# Side-chain changes in a nanobody designed against a DNA helicase

Target sequence (DNA helicase): MNDRETKAANAFKQRSLGRILIDFLETRRSGMSDSICLNRRGVQFWVEFKALEEWPKRASTCPMARCFEPGQIPFLRERIGWGGRGFVLAKIGTDWLLLNPMFDLFELNSRDLVEVASYAEGLDNIIQFLADLENK

Starting nanobody (VHH) sequence: QVQLQESGGGLVQAGGSLRLSCAASERLSSFKLIGWYRQAPGKEREFVATILRKGKTMYADSVKGRFTISRDNAKNTVYLQMNSLKPEDTAVYYCAAKPRGLKFLGYYWGQGTQVTVSS

A model of the two together, with the target as the first chain:
Amino acid sequence: MNDRETKAANAFKQRSLGRILIDFLETRRSGMSDSICLNRRGVQFWVEFKALEEWPKRASTCPMARCFEPGQIPFLRERIGWGGRGFVLAKIGTDWLLLNPMFDLFELNSRDLVEVASYAEGLDNIIQFLADLENK
Amino acid sequence: QVQLQESGGGLVQAGGSLRLSCAASERLSSFKLIGWYRQAPGKEREFVATILRKGKTMYADSVKGRFTISRDNAKNTVYLQMNSLKPEDTAVYYCAAKPRGLKFLGYYWGQGTQVTVSS
Repeated sequence: MNDRETKAANAFKQRSLGRILIDFLETRRSGMSDSICLNRRGVQFWVEFKALEEWPKRASTCPMARCFEPGQIPFLRERIGWGGRGFVLAKIGTDWLLLNPMFDLFELNSRDLVEVASYAEGLDNIIQFLADLENK
Repeated sequence: QVQLQESGGGLVQAGGSLRLSCAASERLSSFKLIGWYRQAPGKEREFVATILRKGKTMYADSVKGRFTISRDNAKNTVYLQMNSLKPEDTAVYYCAAKPRGLKFLGYYWGQGTQVTVSS
């Protein structure tokens, strides 16, 4: 993770203390997600952190077009395809978005990115959603 | 309450085509996105294709170039044109829609339509 992603990940960890157990992983392979998480209901999920300083100024710009290293999205998609759970947690400026890696996030402009987000209003709401995930 | 009704499933030979329809009980503009998921026996439900309110489309890698999602706003209907079908496409196909205006809502789901692709 770069410095901006590290700050976002630490903020997530601090705000989720006692509700979500987080292990930050040193990458052994290209594309492996930054963290494996566990909520108090025993639900495991992967989180890939992304952080951008600001939203792009032009409406047509895709904020996440260059955010992903090769293999990061395939890693999450494989876990989901095997019945696991995986998310992209993006901080863009002061906004937090919980994103579904099955969508082609790199092709979405700012408006569409917000439209597809599972949550887009504050880190506490995202943490509540993740803490409330249940086993199928 | 939103209702989604799929139709157009059936039995088809490998290499063939089918067109699925999803009729919505509300205007399509009331959804952030609407699209298709599928579930094969013994597998988890998987994403196939979606169309966003403003018209952008997205596809799972396994169907890109073979499937096309489209819509008719006047009929409140979304279509999935499935070409070059393979036995691996055999599944129940579900229409799913995400409503506008709420931060978190689940999807509204249709009842599903069976697609069977024979060798």

Residues were numbered sequentially along each chain, rather than by an antibody scheme. The site lay mainly between target Met102 and Tyr119, where loops and helices presented hydrophobic residues (Phe103, Leu108, Val116) among acidic ones (Asp104, Glu107, Asp112, Glu115) and the basic Arg111. The nanobody met this surface with all three CDR loops and part of its framework. Every structure and binding outcome was computed, and none came from measurement. Each mutant was made from, and compared with, the best design so far, called the baseline.

## 1. K56N

In the starting design, Lys56 of CDR2 formed a salt bridge with target Glu107 and rested against Leu108. Changing it to asparagine reduced predicted binding, and the baseline stood. The mutant could not be placed reliably on the target, so its contacts were unknown. A short, neutral amide would presumably have lacked the charge and reach for the bridge.

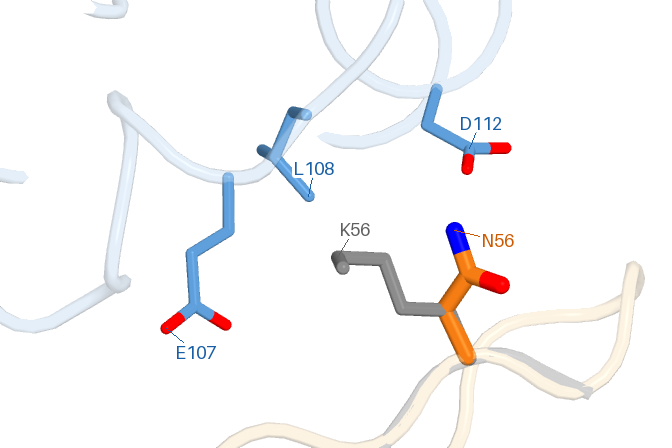
K56N laid onto the baseline pose near target Glu107, Leu108 and Asp112, with the old side chain gray, the new one orange and target residues blue. Each close-up shows one of several predicted models, with close polar atoms joined by dashes; a bond that most other predictions lack is treated as absent in the text.

## 2. L105N

Leu105 in CDR3, which had no consistent partner on the target, was changed to asparagine. Predicted affinity rose, and the mutant became the baseline. Asn105 lay against target Tyr119 and formed a hydrogen bond with it. The gain probably arose because an amide can engage tyrosine through polar chemistry that leucine lacks.

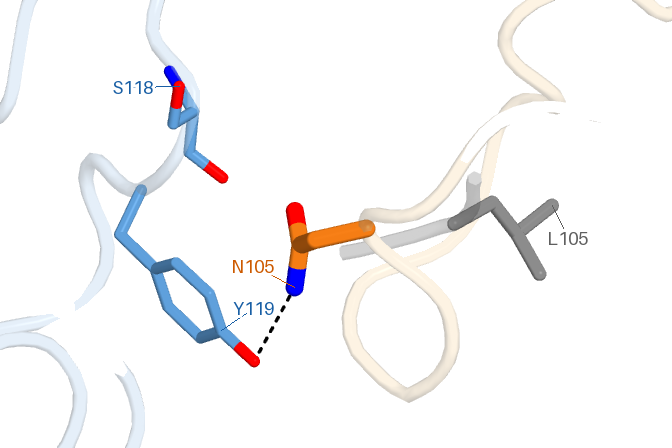
L105N beside target Ser118 and Tyr119.

## 3. T50V and L102P

This mutant combined valine in place of CDR2 Thr50, which grazed target Phe103, with proline in place of CDR3 Leu102, which grazed target Glu121. Predicted binding was improved, and both changes were carried forward. The two contacts stayed marginal and did not explain the gain. Valine may have suited an aromatic neighbour, or proline may have stiffened the loop, but neither was tested alone.

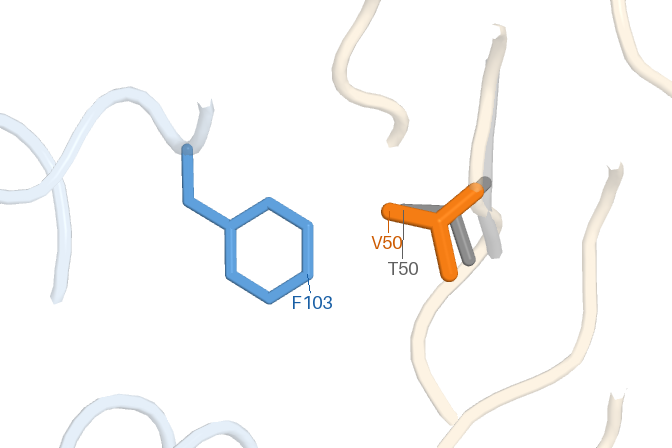
T50V beside target Phe103.

## 4. M58F

Met58 of CDR2 nestled against target Phe103, Asp104 and Leu108. With phenylalanine in its place, predicted affinity fell sharply, and methionine was retained. No reliable binding arrangement emerged for the mutant. A rigid ring may have been unable to fit where the flexible methionine chain had lain.

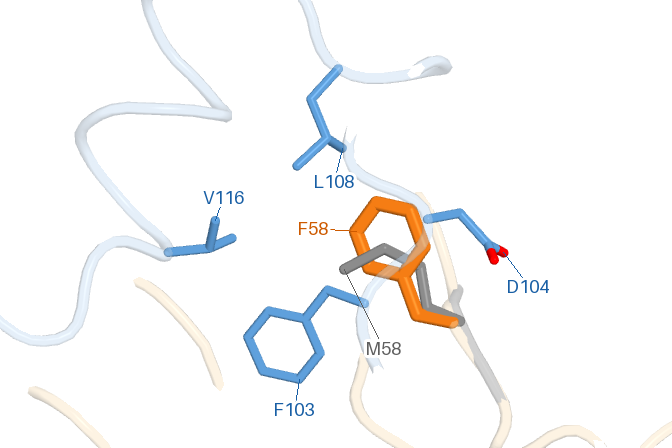
M58F laid onto the baseline pose among target Phe103, Asp104, Leu108 and Val116.

## 5. K54R

Lys54 in CDR2 sat near target Arg111, another positive residue. Its change to arginine improved predicted binding and set a new baseline. Arg54 remained close to that charge, but now leaned on Arg111 and formed salt bridges with target Asp112 and Glu115. Binder Arg53 also ceased to lie close to Arg111. The broad guanidinium group probably gained enough from the acidic residues to outweigh any repulsion.

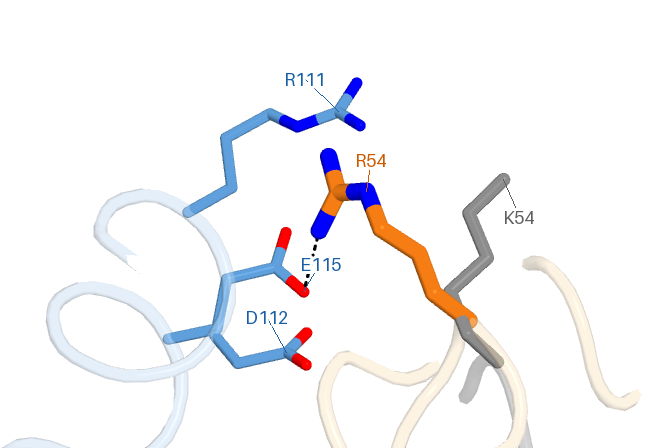
K54R with target Arg111, Asp112 and Glu115.

## 6. Y107W

Tyr107 of CDR3, in glancing contact with target Phe103, was changed to tryptophan. Predicted binding was essentially unchanged, so the baseline kept tyrosine. The larger ring found no lasting partner on the target, suggesting that the original contact had contributed little.

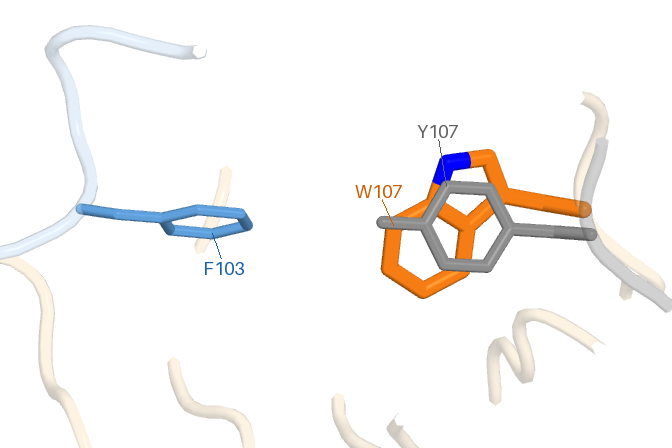
Y107W near target Phe103.

## 7. M58F

Phenylalanine was introduced at CDR2 position 58 of the baseline that now carried Arg54, where methionine still lay against target Phe103, Asp104 and Leu108. Predicted binding was greatly reduced, and the change was discarded. Once again the complex could not be modelled with confidence, consistent with a poor fit of the ring that the added salt bridges did not offset.

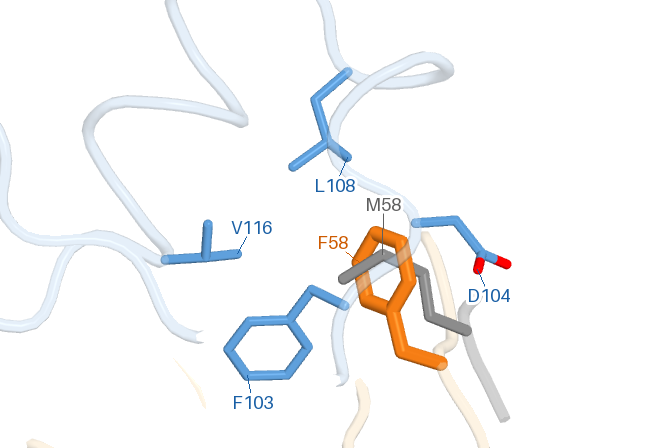
M58F with target Phe103, Asp104, Leu108 and Val116.

## 8. L52I

Leu52 in CDR2 rested on target Asp112 and Val116. When it was changed to isoleucine, predicted affinity fell, and leucine stayed. Ile52 kept the contact with Asp112 but lost Val116, while framework Lys64 came near the similarly charged target Arg77. Because the two side chains are isomers, shape was the likely cause: branching nearer the backbone may have drawn the side chain away from its hydrophobic partner.

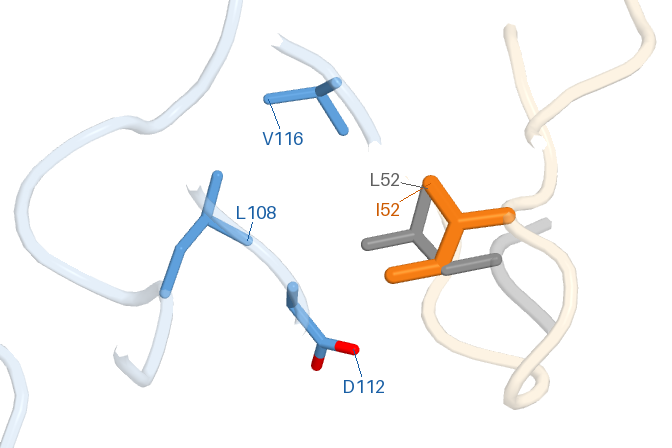
L52I beside target Leu108, Asp112 and Val116.

## 9. R53F

Arg53 of CDR2, which formed a salt bridge with target Glu115, was changed to phenylalanine. The mutant had reduced predicted binding and was set aside. The ring only brushed Glu115, and binder Lys64 again approached target Arg77. Loss of the charge pair was the simplest explanation, since a nonpolar ring offers little to a carboxylate.

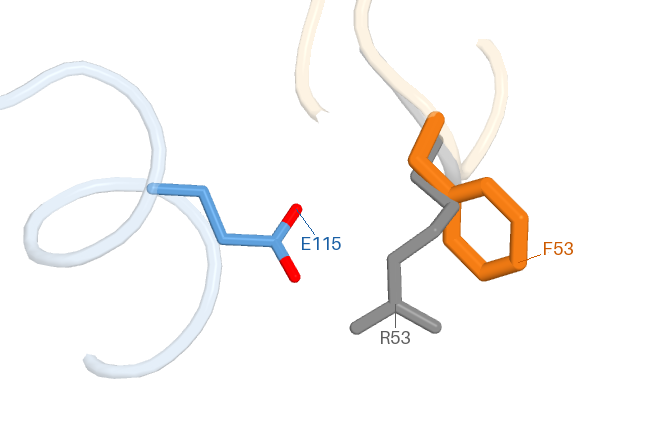
R53F beside target Glu115.

## 10. K32R

In CDR1, Lys32 lay against target Glu115. Arginine at this position left predicted affinity about level and was not adopted. Arg32 made the same contact, although CDR3 Lys98 lost a hydrogen bond to the backbone of target Ala117. Either long, basic side chain appeared adequate here.

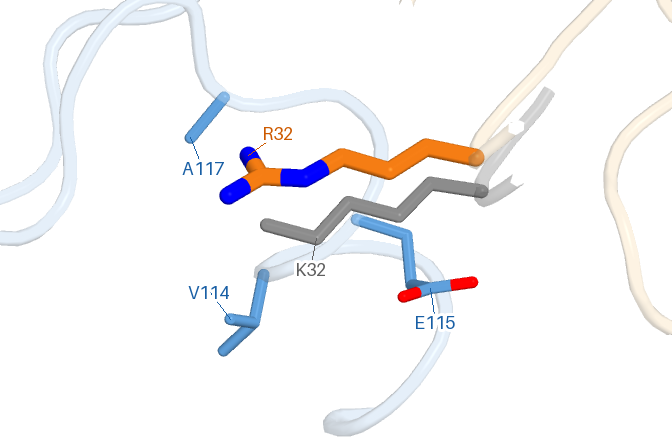
K32R near target Val114, Glu115 and Ala117.

## 11. K56R

CDR2 Lys56, bridged to target Glu107 and resting on Leu108, was this time changed to arginine. Predicted affinity fell, leaving the baseline as it was. Arg56 preserved both interactions, pressed against Glu107 and added a hydrogen bond to its backbone, so the contacts did not explain the loss. Taken with K56N, the result suggested that lysine's particular size and shape mattered alongside its charge.

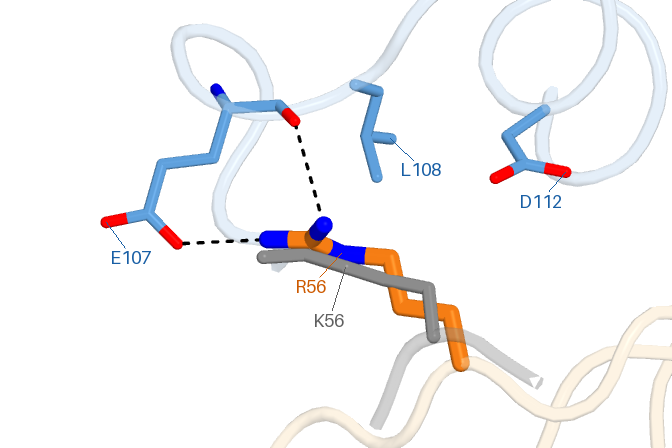
K56R with target Glu107, Leu108 and Asp112.

## 12. K56R and N105F

Arginine again replaced Lys56, the CDR2 partner of target Glu107 and Leu108, while phenylalanine replaced CDR3 Asn105, which lay against target Tyr119. Predicted affinity fell steeply, and neither change was kept. Arg56 bridged to both Glu107 and Asp112 of the target, hydrogen-bonded to the Glu107 backbone and still touched Leu108. Phe105 made no persistent contact. As K56R alone had cost less, N105F probably added to the loss; like the original leucine, this hydrophobic residue failed to engage Tyr119.

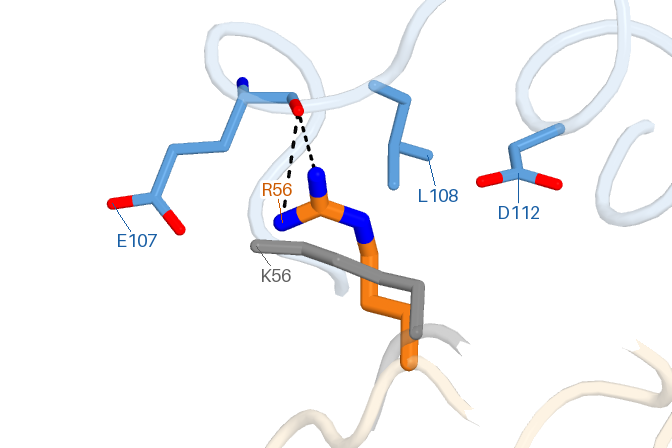
The K56R change of the double mutant, with target Glu107, Leu108 and Asp112.

## 13. R100Q

Arg100 in CDR3 had no regular contact with the target and was changed to glutamine. There was little difference in predicted binding, and the baseline was retained. Gln100 likewise stayed out of the interface, so charge at this position seemed unimportant. Binder Lys64 drew near target Arg77 here too, which argued against that approach alone explaining the losses with L52I and R53F.

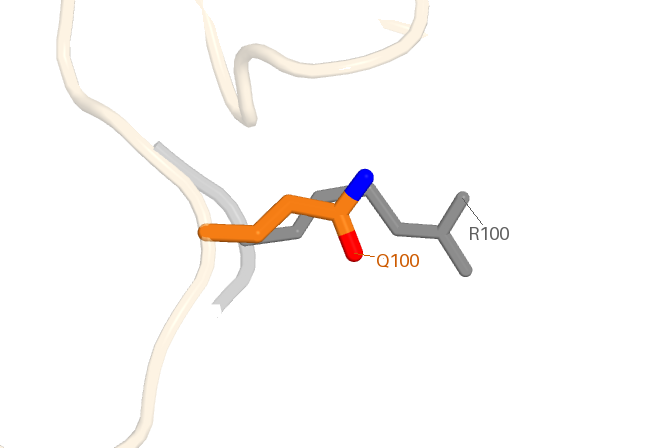
R100Q, with no target residue near enough to be drawn.

## 14. L52F and R54K

Two CDR2 residues were changed together. Leu52, lying on target Asp112 and Val116, became phenylalanine, and Arg54, which leaned on target Arg111 and bridged to Asp112 and Glu115, returned to lysine. Predicted binding was severely reduced, and the mutant was dropped.

Phe52 kept leucine's partners, but Lys54 made no sustained contact and binder Arg53 lost its bridge to Glu115. Elsewhere, binder Lys56 gained a hydrogen bond to the backbone of target Glu107, and framework Asp61 neared the likewise acidic target Asp104. Given the earlier gain from K54R, the lost salt bridges probably accounted for part of the decline. The effect of L52F by itself was not tested.

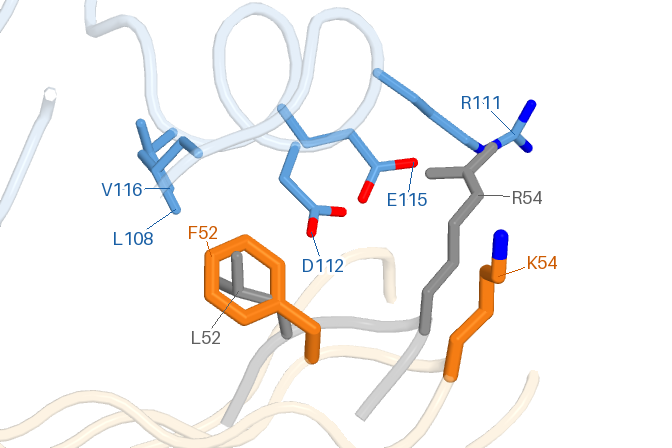
L52F and R54K among target Leu108, Arg111, Asp112, Glu115 and Val116.

## 15. V50W and Y107R

Val50 of CDR2 and Tyr107 of CDR3, each in light contact with target Phe103, became tryptophan and arginine, respectively. A large fall in predicted affinity followed, and the baseline stood. The mutant had no dependable placement from which to read contacts. Tryptophan may have crowded the interface, or arginine may have put a charge beside a hydrophobic patch, but the two effects could not be separated.

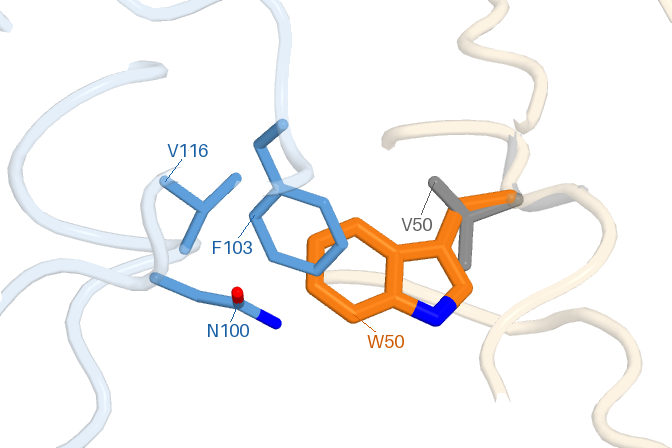
V50W laid onto the baseline pose near target Asn100, Phe103 and Val116.

## 16. R53N

Asparagine replaced Arg53, a CDR2 residue salt-bridged to target Glu115. Predicted binding was reduced, and arginine was kept. Asn53 had no stable contact with the target. An aromatic and a small polar replacement had now both fared worse, pointing to a need for arginine's charge and reach.

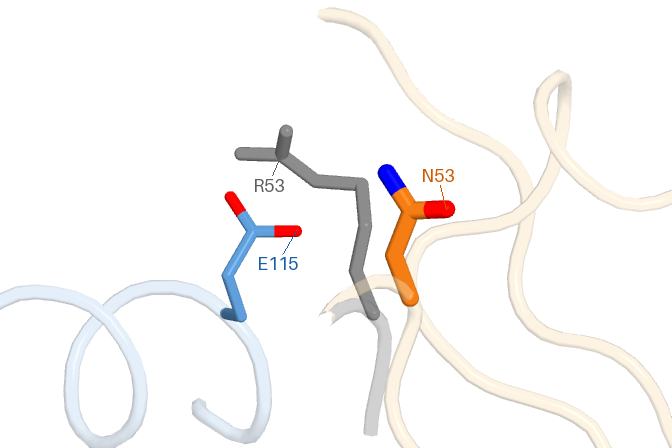
R53N near target Glu115.

## 17. L33I

Leu33 of CDR1, which sat against target Val116, was changed to isoleucine. Predicted affinity held roughly steady, and the baseline kept leucine. Ile33 rested on target Phe103 instead, apparently exchanging one hydrophobic contact for another of similar value.

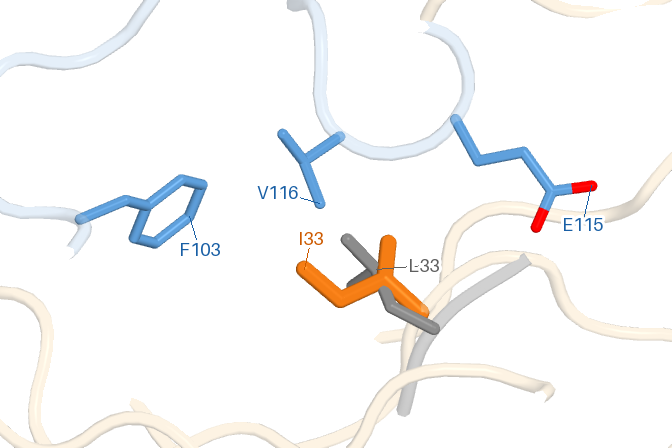
L33I with target Phe103, Glu115 and Val116.

## The final design

The best design carried T50V, K54R, L102P and L105N. Its predicted binding was greatly improved over the start, and its interface was modelled with confidence.

Final nanobody sequence: QVQLQESGGGLVQAGGSLRLSCAASERLSSFKLIGWYRQAPGKEREFVAVILRRGKTMYADSVKGRFTISRDNAKNTVYLQMNSLKPEDTAVYYCAAKPRGPKFNGYYWGQGTQVTVSS

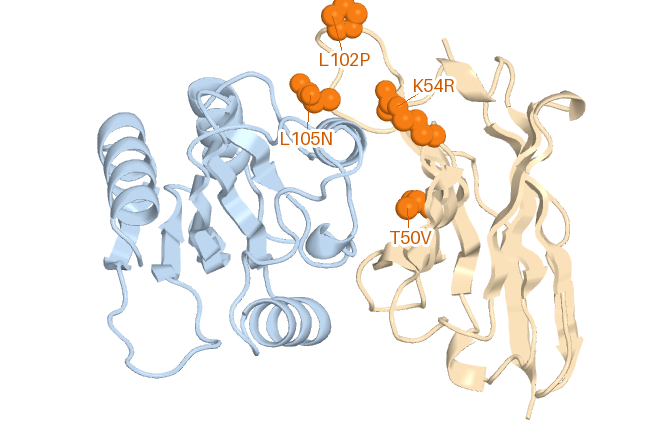
The whole final complex, with the target pale blue, the binder pale orange and the side chains that differ from the start as orange spheres.

## What the predictions favored

CDR2 carried much of the interface, and the predictions favored long, basic side chains facing the target's acidic residues: Arg53 for Glu115, Arg54 for Asp112 and Glu115, and Lys56 for Glu107. Charge alone was not enough, since arginine was preferred at binder position 54 and lysine at 56. Beside these, the favored hydrophobic residues were of moderate size, with binder Leu52 reaching target Val116 and flexible Met58 lying against target Phe103 and Leu108.

In CDR3, the small, polar Asn105 was favored opposite target Tyr119, while Pro102 and CDR2 Val50 were supported only as a pair. Binder positions 32 and 33 tolerated conservative changes, as did 107, and position 100 tolerated loss of its charge. Other contacts in the final model were never varied directly: framework Glu44, Phe47, Asp61 and Lys64 met target Lys136, Phe103, Arg77 and Asp104, respectively, and CDR3 Lys98 hydrogen-bonded to the backbone of target Ala117.

The predictions disfavored the neutral replacements tried at binder positions 53 and 56, isoleucine at 52, hydrophobic residues at 105 and, most clearly, phenylalanine at 58. Bulky aromatics at 50 and 52 and arginine at 107 also warranted caution, although each appeared only in a double mutant.